# Substitutions in a nanobody directed at 7,8-dihydroneopterin aldolase

A loop phenylalanine, set between a serine-rich stretch and an arginine, is the most distinctive residue of this site on 7,8-dihydroneopterin aldolase from Lentisphaerota. The binder was a nanobody (VHH), and both chains are numbered sequentially, without an antibody scheme. All structures and effects on binding described here came from computation, not experiment.

Target sequence: MDKIFIRNLELRTIIGLYEQERTAKQALIFNLELHGDFSRAGRTDTLDHSVNYREVEEKVIALVESSSFRLLEALAEAVATLCLSFEEVSSVKVMIDKPAAALRADSIALEIERHR

Starting nanobody: EVQLVESGGGLVQPGGSLRLSCAASGFTSDFYFMAWFRQAPGKEREGVSGIMNILGRTYYADSVKGRFTISSDNAKNTVYLQMNSLRPEDTAVYYCARAKLLGTSDLSESNFDYWGKGTLVTVSS

Computed backbone of the complex, before any changes:
């Protein structure tokens, strides 16, 4: 299973349960792994059998920046569902860091993995 | 540019069924929270049902649970409301609306920025 990584994508969105979180955007850091078989694209030097990772990133940005989920779990589910809408992606790993949730740690993070 | 167009309203006897459609066009995002609202004569507009397509979550007002079913066809950019077991109190103009932000968890009118012109449903006893 080949992997394409989208690393350290910083996005701002409304996320969390507290009243102050419902009115102001916070920075979250996304790390995405797009899993698939990209060997044919590699042999042919064409995009036909790979994922357009620019389009994935653009759509993730649009989704996250227009969202107001309460839980990281719900936001991660939405991002995973989006990534899996690309035919060549057979599974995805989504990790989201929420630095503002941490007291003495660098961040609190959630990682999920979802399969087609 | 952006447009929501309702269809499927009409006159029906109590106990009957209707299916409303809302065709969306001009929107740049494939991900949405869309809802049906209704307004009876002399009453305030109220939320009926909603759907968030990315997670498949559906919402219903208590007064329509078990009788109405919301669904979507993302390929046609269309949301449907199947209304069964209709009652005279369901008589209203039904509006399609689309939320400004995903993650909306209720059918409050203030969460919705885009509105159709409405379609009339009359349930005549």
């Amino acid at each position: 299973m080949d992997k394409i990584f989208i690393r350290n994508l910083e996005l701002r969105t409304i996320i969390g349960l507290y009243e102050q979180e419902r009115t102001a955007k916070q920075a979250l850091i996304f790390n995405l792994e797009l899993h698939g078989d990209f060997s044919r694209a590699g042999r042919t030097d064409t995009l036909d059998h790979s994922v357009n990772y620019r389009e994935v990133e653009e759509k993730v940005i649009a989704l996250v920046e227009s969202s107001s989920f309460r839980l990281l779990e719900a936001l991660a589910e939405a991002v995973a569902t989006l990534c899996l809408s690309f035919e060549e992606v057979s599974s995805v790993k989504v990790m989201i860091d929420k630095p503002a949730a941490a007291l003495r740690a660098d961040s609190i993070a959630l990682e999920i993995e979802r399969h087609r | 540019e952006v447009q929501l167009v309702e269809s499927g309203g009409g006159l029906v006897q109590p106990g009957g069924s209707l299916r409303l459609s809302c065709a969306a066009s001009g929107f740049t995002s494939d991900f949405y929270f869309m809802a049906w609202f209704r307004q009876a004569p002399g009453k305030e507009r109220e939320g009926v049902s909603g759907i968030m397509n990315i997670l498949g979550r559906t919402y219903y007002a208590d007064s329509v649970k078990g009788r109405f079913t919301i669904s979507s066809d993302n390929a046609k950019n269309t949301v449907y409301l199947q209304m069964n077991s209709l009652r005279p109190e369901d008589t209203a103009v039904y509006y399609c609306a689309r939320a400004k932000l995903l993650g909306t968890s209720d059918l409050s009118e203030s969460n919705f920025d885009y509105w159709g012109k409405g379609t009339l449903v009359t349930v005549s006893s």

The nanobody's CDR1 and CDR2 lay mainly against the target's helices, while CDR3 followed the target's loop from S67 to R70. Each variant was built on, and compared with, the best design so far, termed the incumbent.

## D30G

In CDR1, D30 formed a salt bridge with the target's K59. With D30G, predicted binding weakened. The variant could not be placed reliably on the target, plausibly because glycine removed the charge pair and loosened the loop.

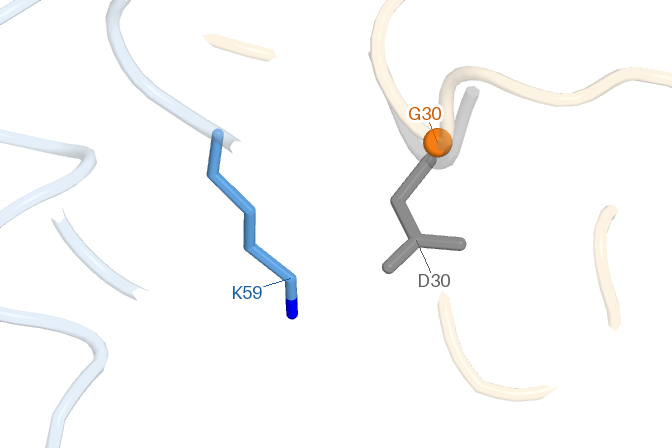
D30G near the target's K59, with the old side chain gray, the new one orange and target residues blue. These views use one predicted model apiece and draw its polar contacts as dashes; the text counts only contacts that most of the models share.

## M52I+L102I+S105G

M52 in CDR2 rested against the target's F69. In CDR3, L102 hydrogen-bonded through its backbone to the target's S66 and S68 and touched S67, while S105 hydrogen-bonded to R70. Modelled binding after M52I+L102I+S105G was better than that of the starting design, and this variant became the incumbent.

I102 kept the backbone bonds, I52 and G105 made no lasting contact, and the binder's T104 now met the target's R70. Isoleucine, branched at its β-carbon, may have favored an extended backbone suited to pairing with the target, but no substitution could be credited individually.

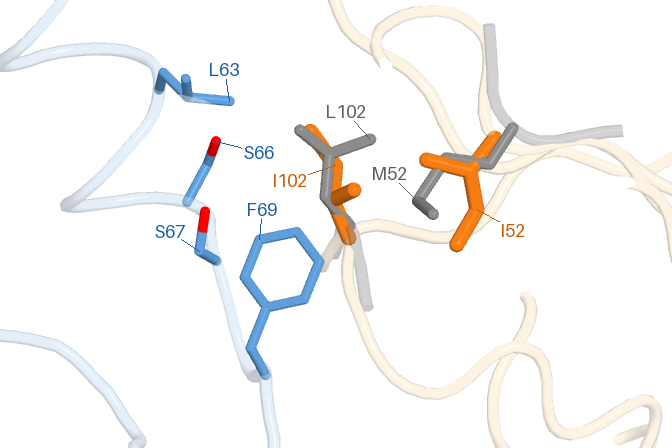
L102I and M52I beside the target's L63, S66, S67 and F69.

## I102L+G105S

I102 held the backbone pairing with the target's S66 and S68, whereas G105 had no stable partner. Predicted binding after this double reversion was much weaker, and no dependable binding mode emerged. Since I52 remained, the earlier gain probably required I102, G105 or both.

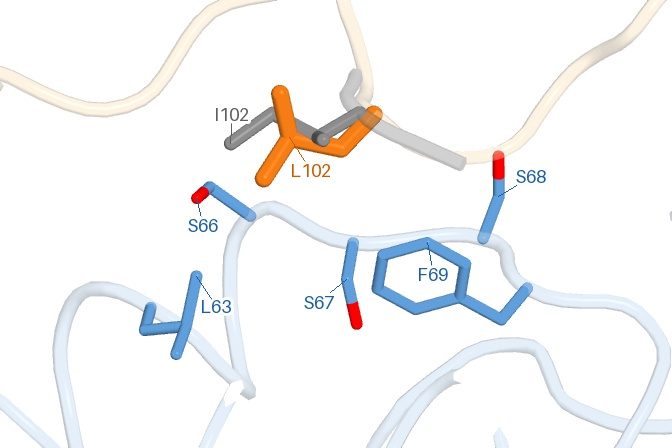
I102L alongside the target's L63 and S66 to F69.

## R57K

R57 in CDR2 only grazed the target's A74. When R57K was made, computed binding went up, and lysine was carried forward. K57 had no persistent contact with the target, so the contacts did not explain the gain.

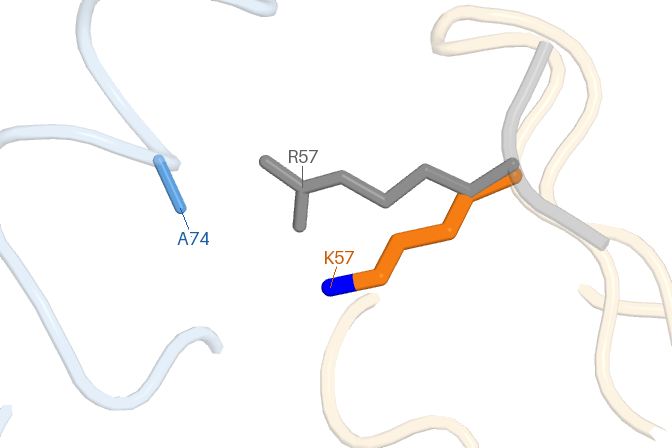
R57K near the target's A74.

## M34R+T104L

M34 in CDR1 made no lasting target contact, and T104 in CDR3 brushed the target's R22, S68 and R70. The prediction for M34R+T104L was that binding fell sharply, with no reliable placement. Position 34 usually points into the nanobody core, where arginine would be costly, although leucine may also have suited the polar surroundings of position 104 poorly.

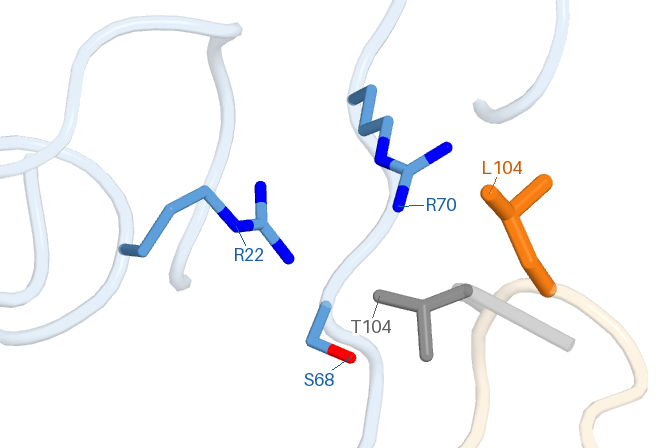
T104L among the target's R22, S68 and R70.

## I54A

I54 in CDR2 sat against the target's helical A78, T81 and L82. With I54A, modelled binding weakened greatly, and the complex had no well-defined arrangement. Alanine was presumably too short to cover this largely nonpolar patch.

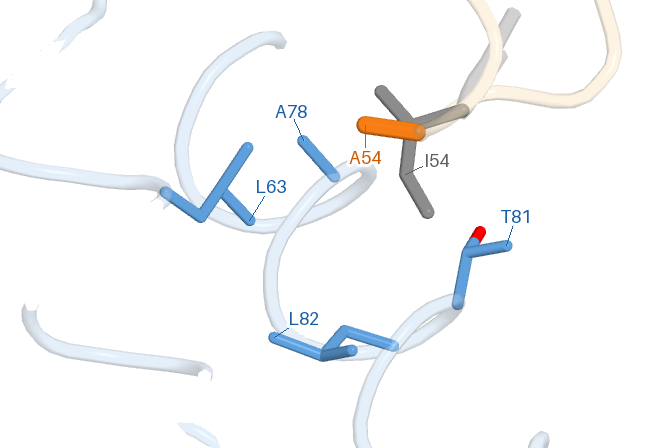
I54A facing the target's L63, A78, T81 and L82.

## I102L+T104I

I102 paired with the backbone of the target's S66 and S68, and T104 lightly touched R22, S68 and R70. Predicted binding after I102L+T104I was far worse than that of the incumbent. L102 nevertheless kept the pairing and added contacts with the target's S67 and F69, while I104 made a backbone hydrogen bond to R70. These contacts did not account for the loss.

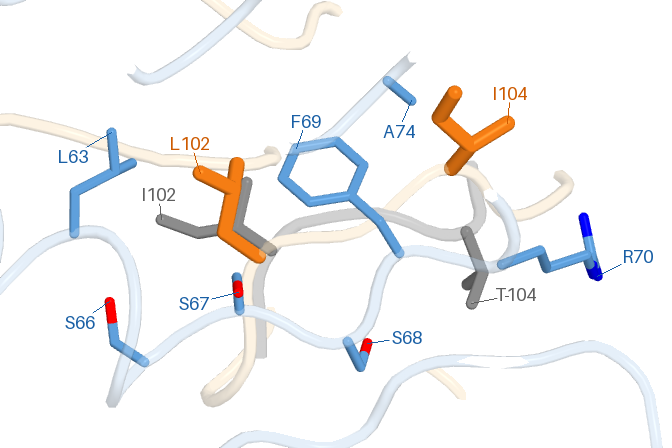
I102L and T104I with the target's L63, S66 to R70 and A74.

## L101F+I102Y

L101 in CDR3 lay against the target's S66 and S68, the residues to which I102 was hydrogen-bonded. Computed binding after L101F+I102Y was much weaker.

F101 touched the target's I14, K25 and S66. Y102 preserved the pairing, contacted S66, S67 and F69, and hydrogen-bonded to the backbone of L63. Elsewhere, the binder's F31 gained the target's A62, and I54 exchanged T81 for L63. The aromatic rings may have shifted the binder into a broader but poorer fit.

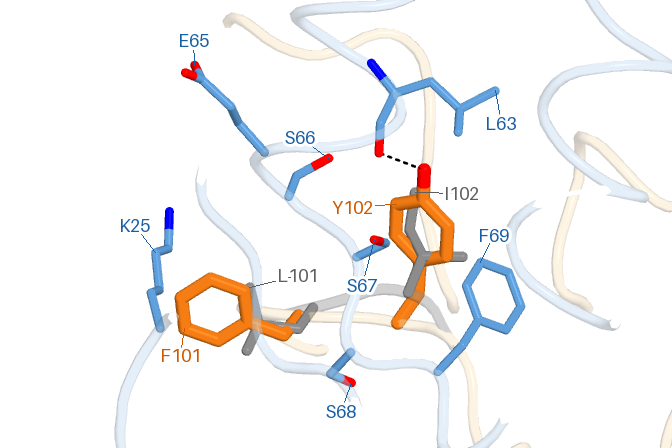
L101F and I102Y with the target's K25, L63 and E65 to F69.

## D30P+F31L+L101N

In the incumbent, D30 only skimmed the target's K59, F31 covered L63 and L82, and L101 leaned on S66 and S68. When D30P+F31L+L101N was introduced, predicted binding went down steeply, and no credible complex was obtained. A constrained backbone, a missing aromatic ring or a polar replacement for leucine could each have contributed.

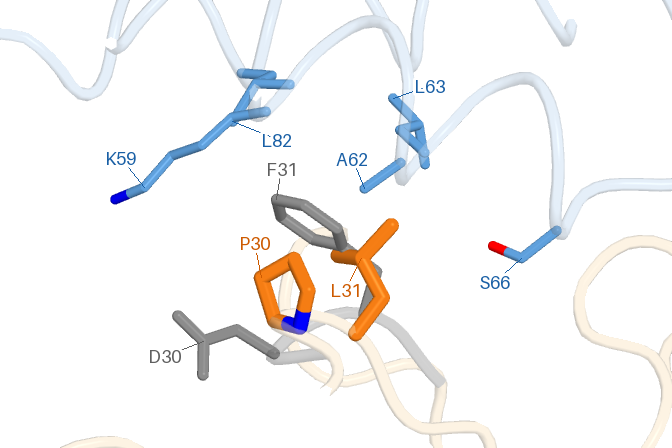
D30P and F31L opposite the target's K59, A62, L63, S66 and L82.

## L101I

This substitution exchanged L101, which touched the target's S66 and S68, for its isomer. The computed verdict on L101I was a large drop in binding. I101 retained both contacts and added S67, so lost contact was not the explanation. The position probably depended on the particular shape of leucine.

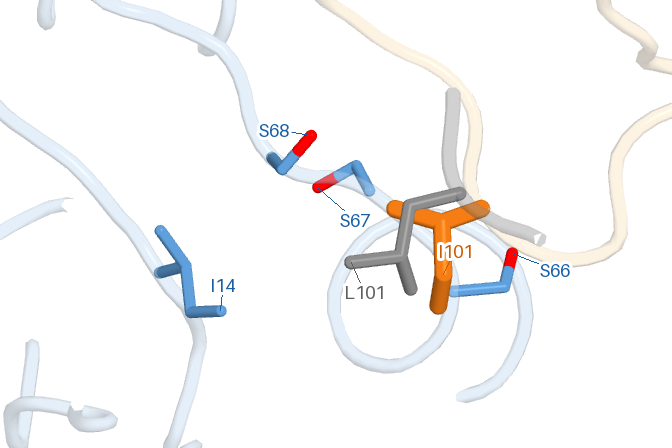
L101I beside the target's I14, S66, S67 and S68.

## I54T+I102L

I54 covered the target's A78, T81 and L82, while I102 bonded to the backbone of S66 and S68. With I54T+I102L, predicted binding weakened severely, and the binder's position became uncertain. A hydroxyl would likely suit the nonpolar patch poorly, but I102L had also appeared in earlier losses and could have shared responsibility.

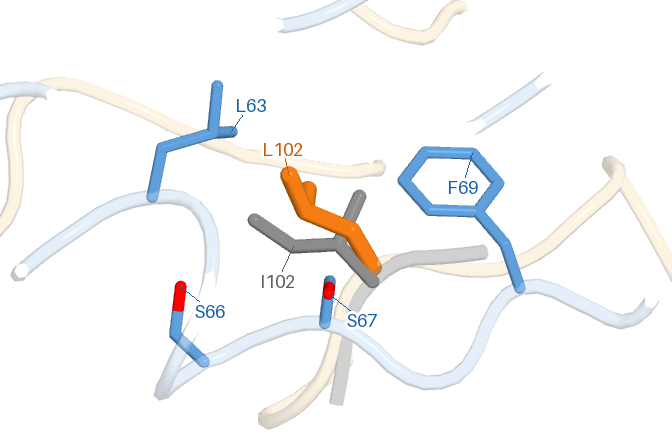
I102L near the target's L63, S66, S67 and F69.

## I102T+T104H

I102 supplied the backbone bonds to the target's S66 and S68, and T104 sat at the fringe of R22, S68 and R70. Modelled binding after I102T+T104H was far below that of the incumbent. T102 kept the backbone pairing but lost a further hydrogen bond to S68, while H104 touched and hydrogen-bonded to R70. The pairing alone thus seemed insufficient, though either side chain might have caused the loss.

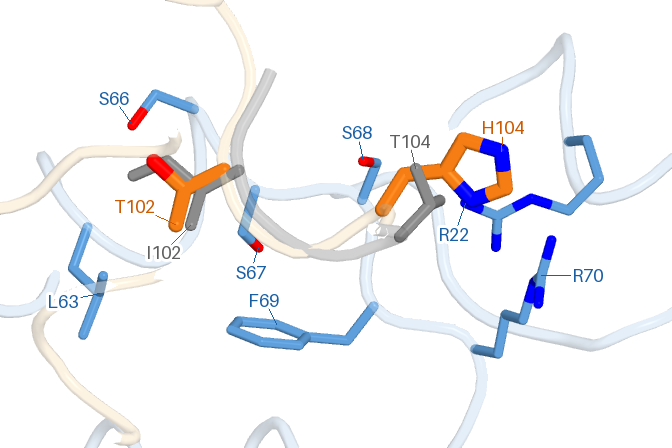
I102T and T104H with the target's R22, L63 and S66 to R70.

## I54V+L101F

I54 contacted the target's A78, T81 and L82, and L101 contacted S66 and S68. Expected binding after I54V+L101F was much weaker, and the variant found no convincing orientation. Valine may have underfilled the helical patch, or phenylalanine may have fitted the loop poorly.

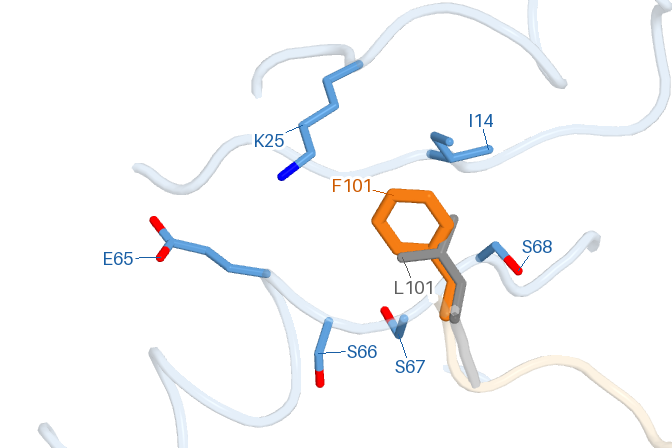
L101F with the target's I14, K25 and E65 to S68.

## S29N+I52M

Neither S29 in CDR1 nor I52 in CDR2 had a consistent target partner. When S29N+I52M was made, predicted binding went up, and the variant became the incumbent.

N29 hydrogen-bonded to the target's S66 and the backbone of A62, and M52 regained F69. The binder's F31, I54 and I102 also picked up the target's A62, L63 and S67, respectively. Asparagine and methionine both reach farther than the residues they replaced, which may have bridged gaps, but their contributions were not separated.

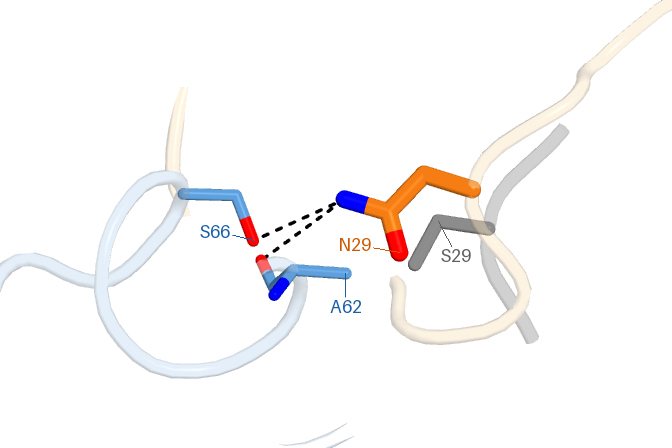
S29N next to the target's A62 and S66.

## N29I+I54V+L55P

N29 bonded to the target's A62 and S66, I54 met L63, A78 and L82, and L55 in CDR2 lay against F69, E77 and A78. For N29I+I54V+L55P, the prediction was that binding fell heavily, with no trustworthy placement. Loss of the amide, a shorter side chain at 54 and proline's backbone constraint were all plausible causes.

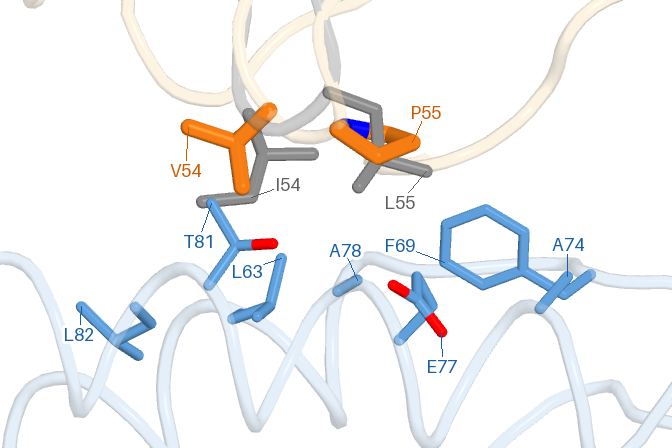
I54V and L55P, with the variant laid onto the earlier design's pose, near the target's L63, F69, E77, A78 and L82.

## F31L+L55F

F31 spanned the target's K59, A62, L63 and L82, while L55 touched F69, E77 and A78. With F31L+L55F, computed binding weakened drastically, and the complex could not be modelled with confidence. Leucine may have covered too little of the helices, or the new ring may have crowded the target's F69.

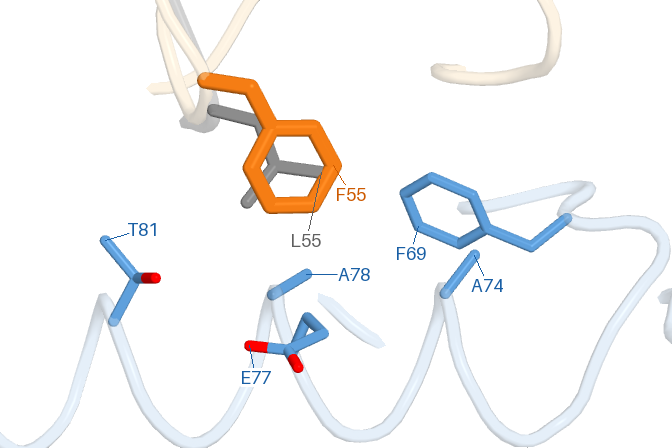
L55F among the target's F69, A74, E77, A78 and T81.

## The resulting design and what the target favors

The best design differed from the start by S29N+R57K+L102I+S105G. Its predicted binding was far better, and its interface was modelled confidently.

Final nanobody: EVQLVESGGGLVQPGGSLRLSCAASGFTNDFYFMAWFRQAPGKEREGVSGIMNILGKTYYADSVKGRFTISSDNAKNTVYLQMNSLRPEDTAVYYCARAKLIGTGDLSESNFDYWGKGTLVTVSS

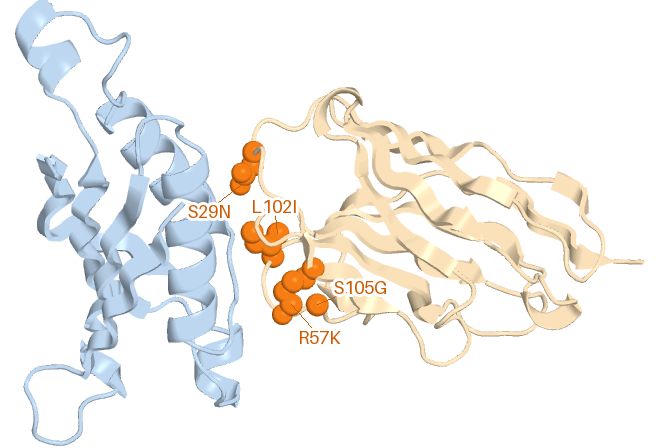
The final complex, with the target pale blue, the binder pale orange and side chains that differ from the start as orange spheres.

On the target's helices, the predictions favored a full-sized hydrophobe, I54, against L63, A78 and L82, and a negative charge, D30, opposite K59. The best design also set aromatic F31 across K59, A62, L63 and L82, used the N29 amide to bond with A62 and S66, and placed aliphatic M52 and L55 against F69. These choices were tested only in combination.

Along the target's loop, the predictions favored leucine at binder position 101 and backbone pairing from I102 to S66 and S68, accompanied by small, polar T104 beside R70 and by G105. Lysine was preferred to arginine at 57 for reasons that remained unclear.

The predictions argued against glycine at 30, alanine at 54 and isoleucine at 101. With less certainty about the individual cause, they also disfavored other small residues at 54, aromatics at 55, 101 or 102, leucine at 31 or 102, and bulkier residues at 104. Additional contacts were not in themselves a sign of better predicted binding.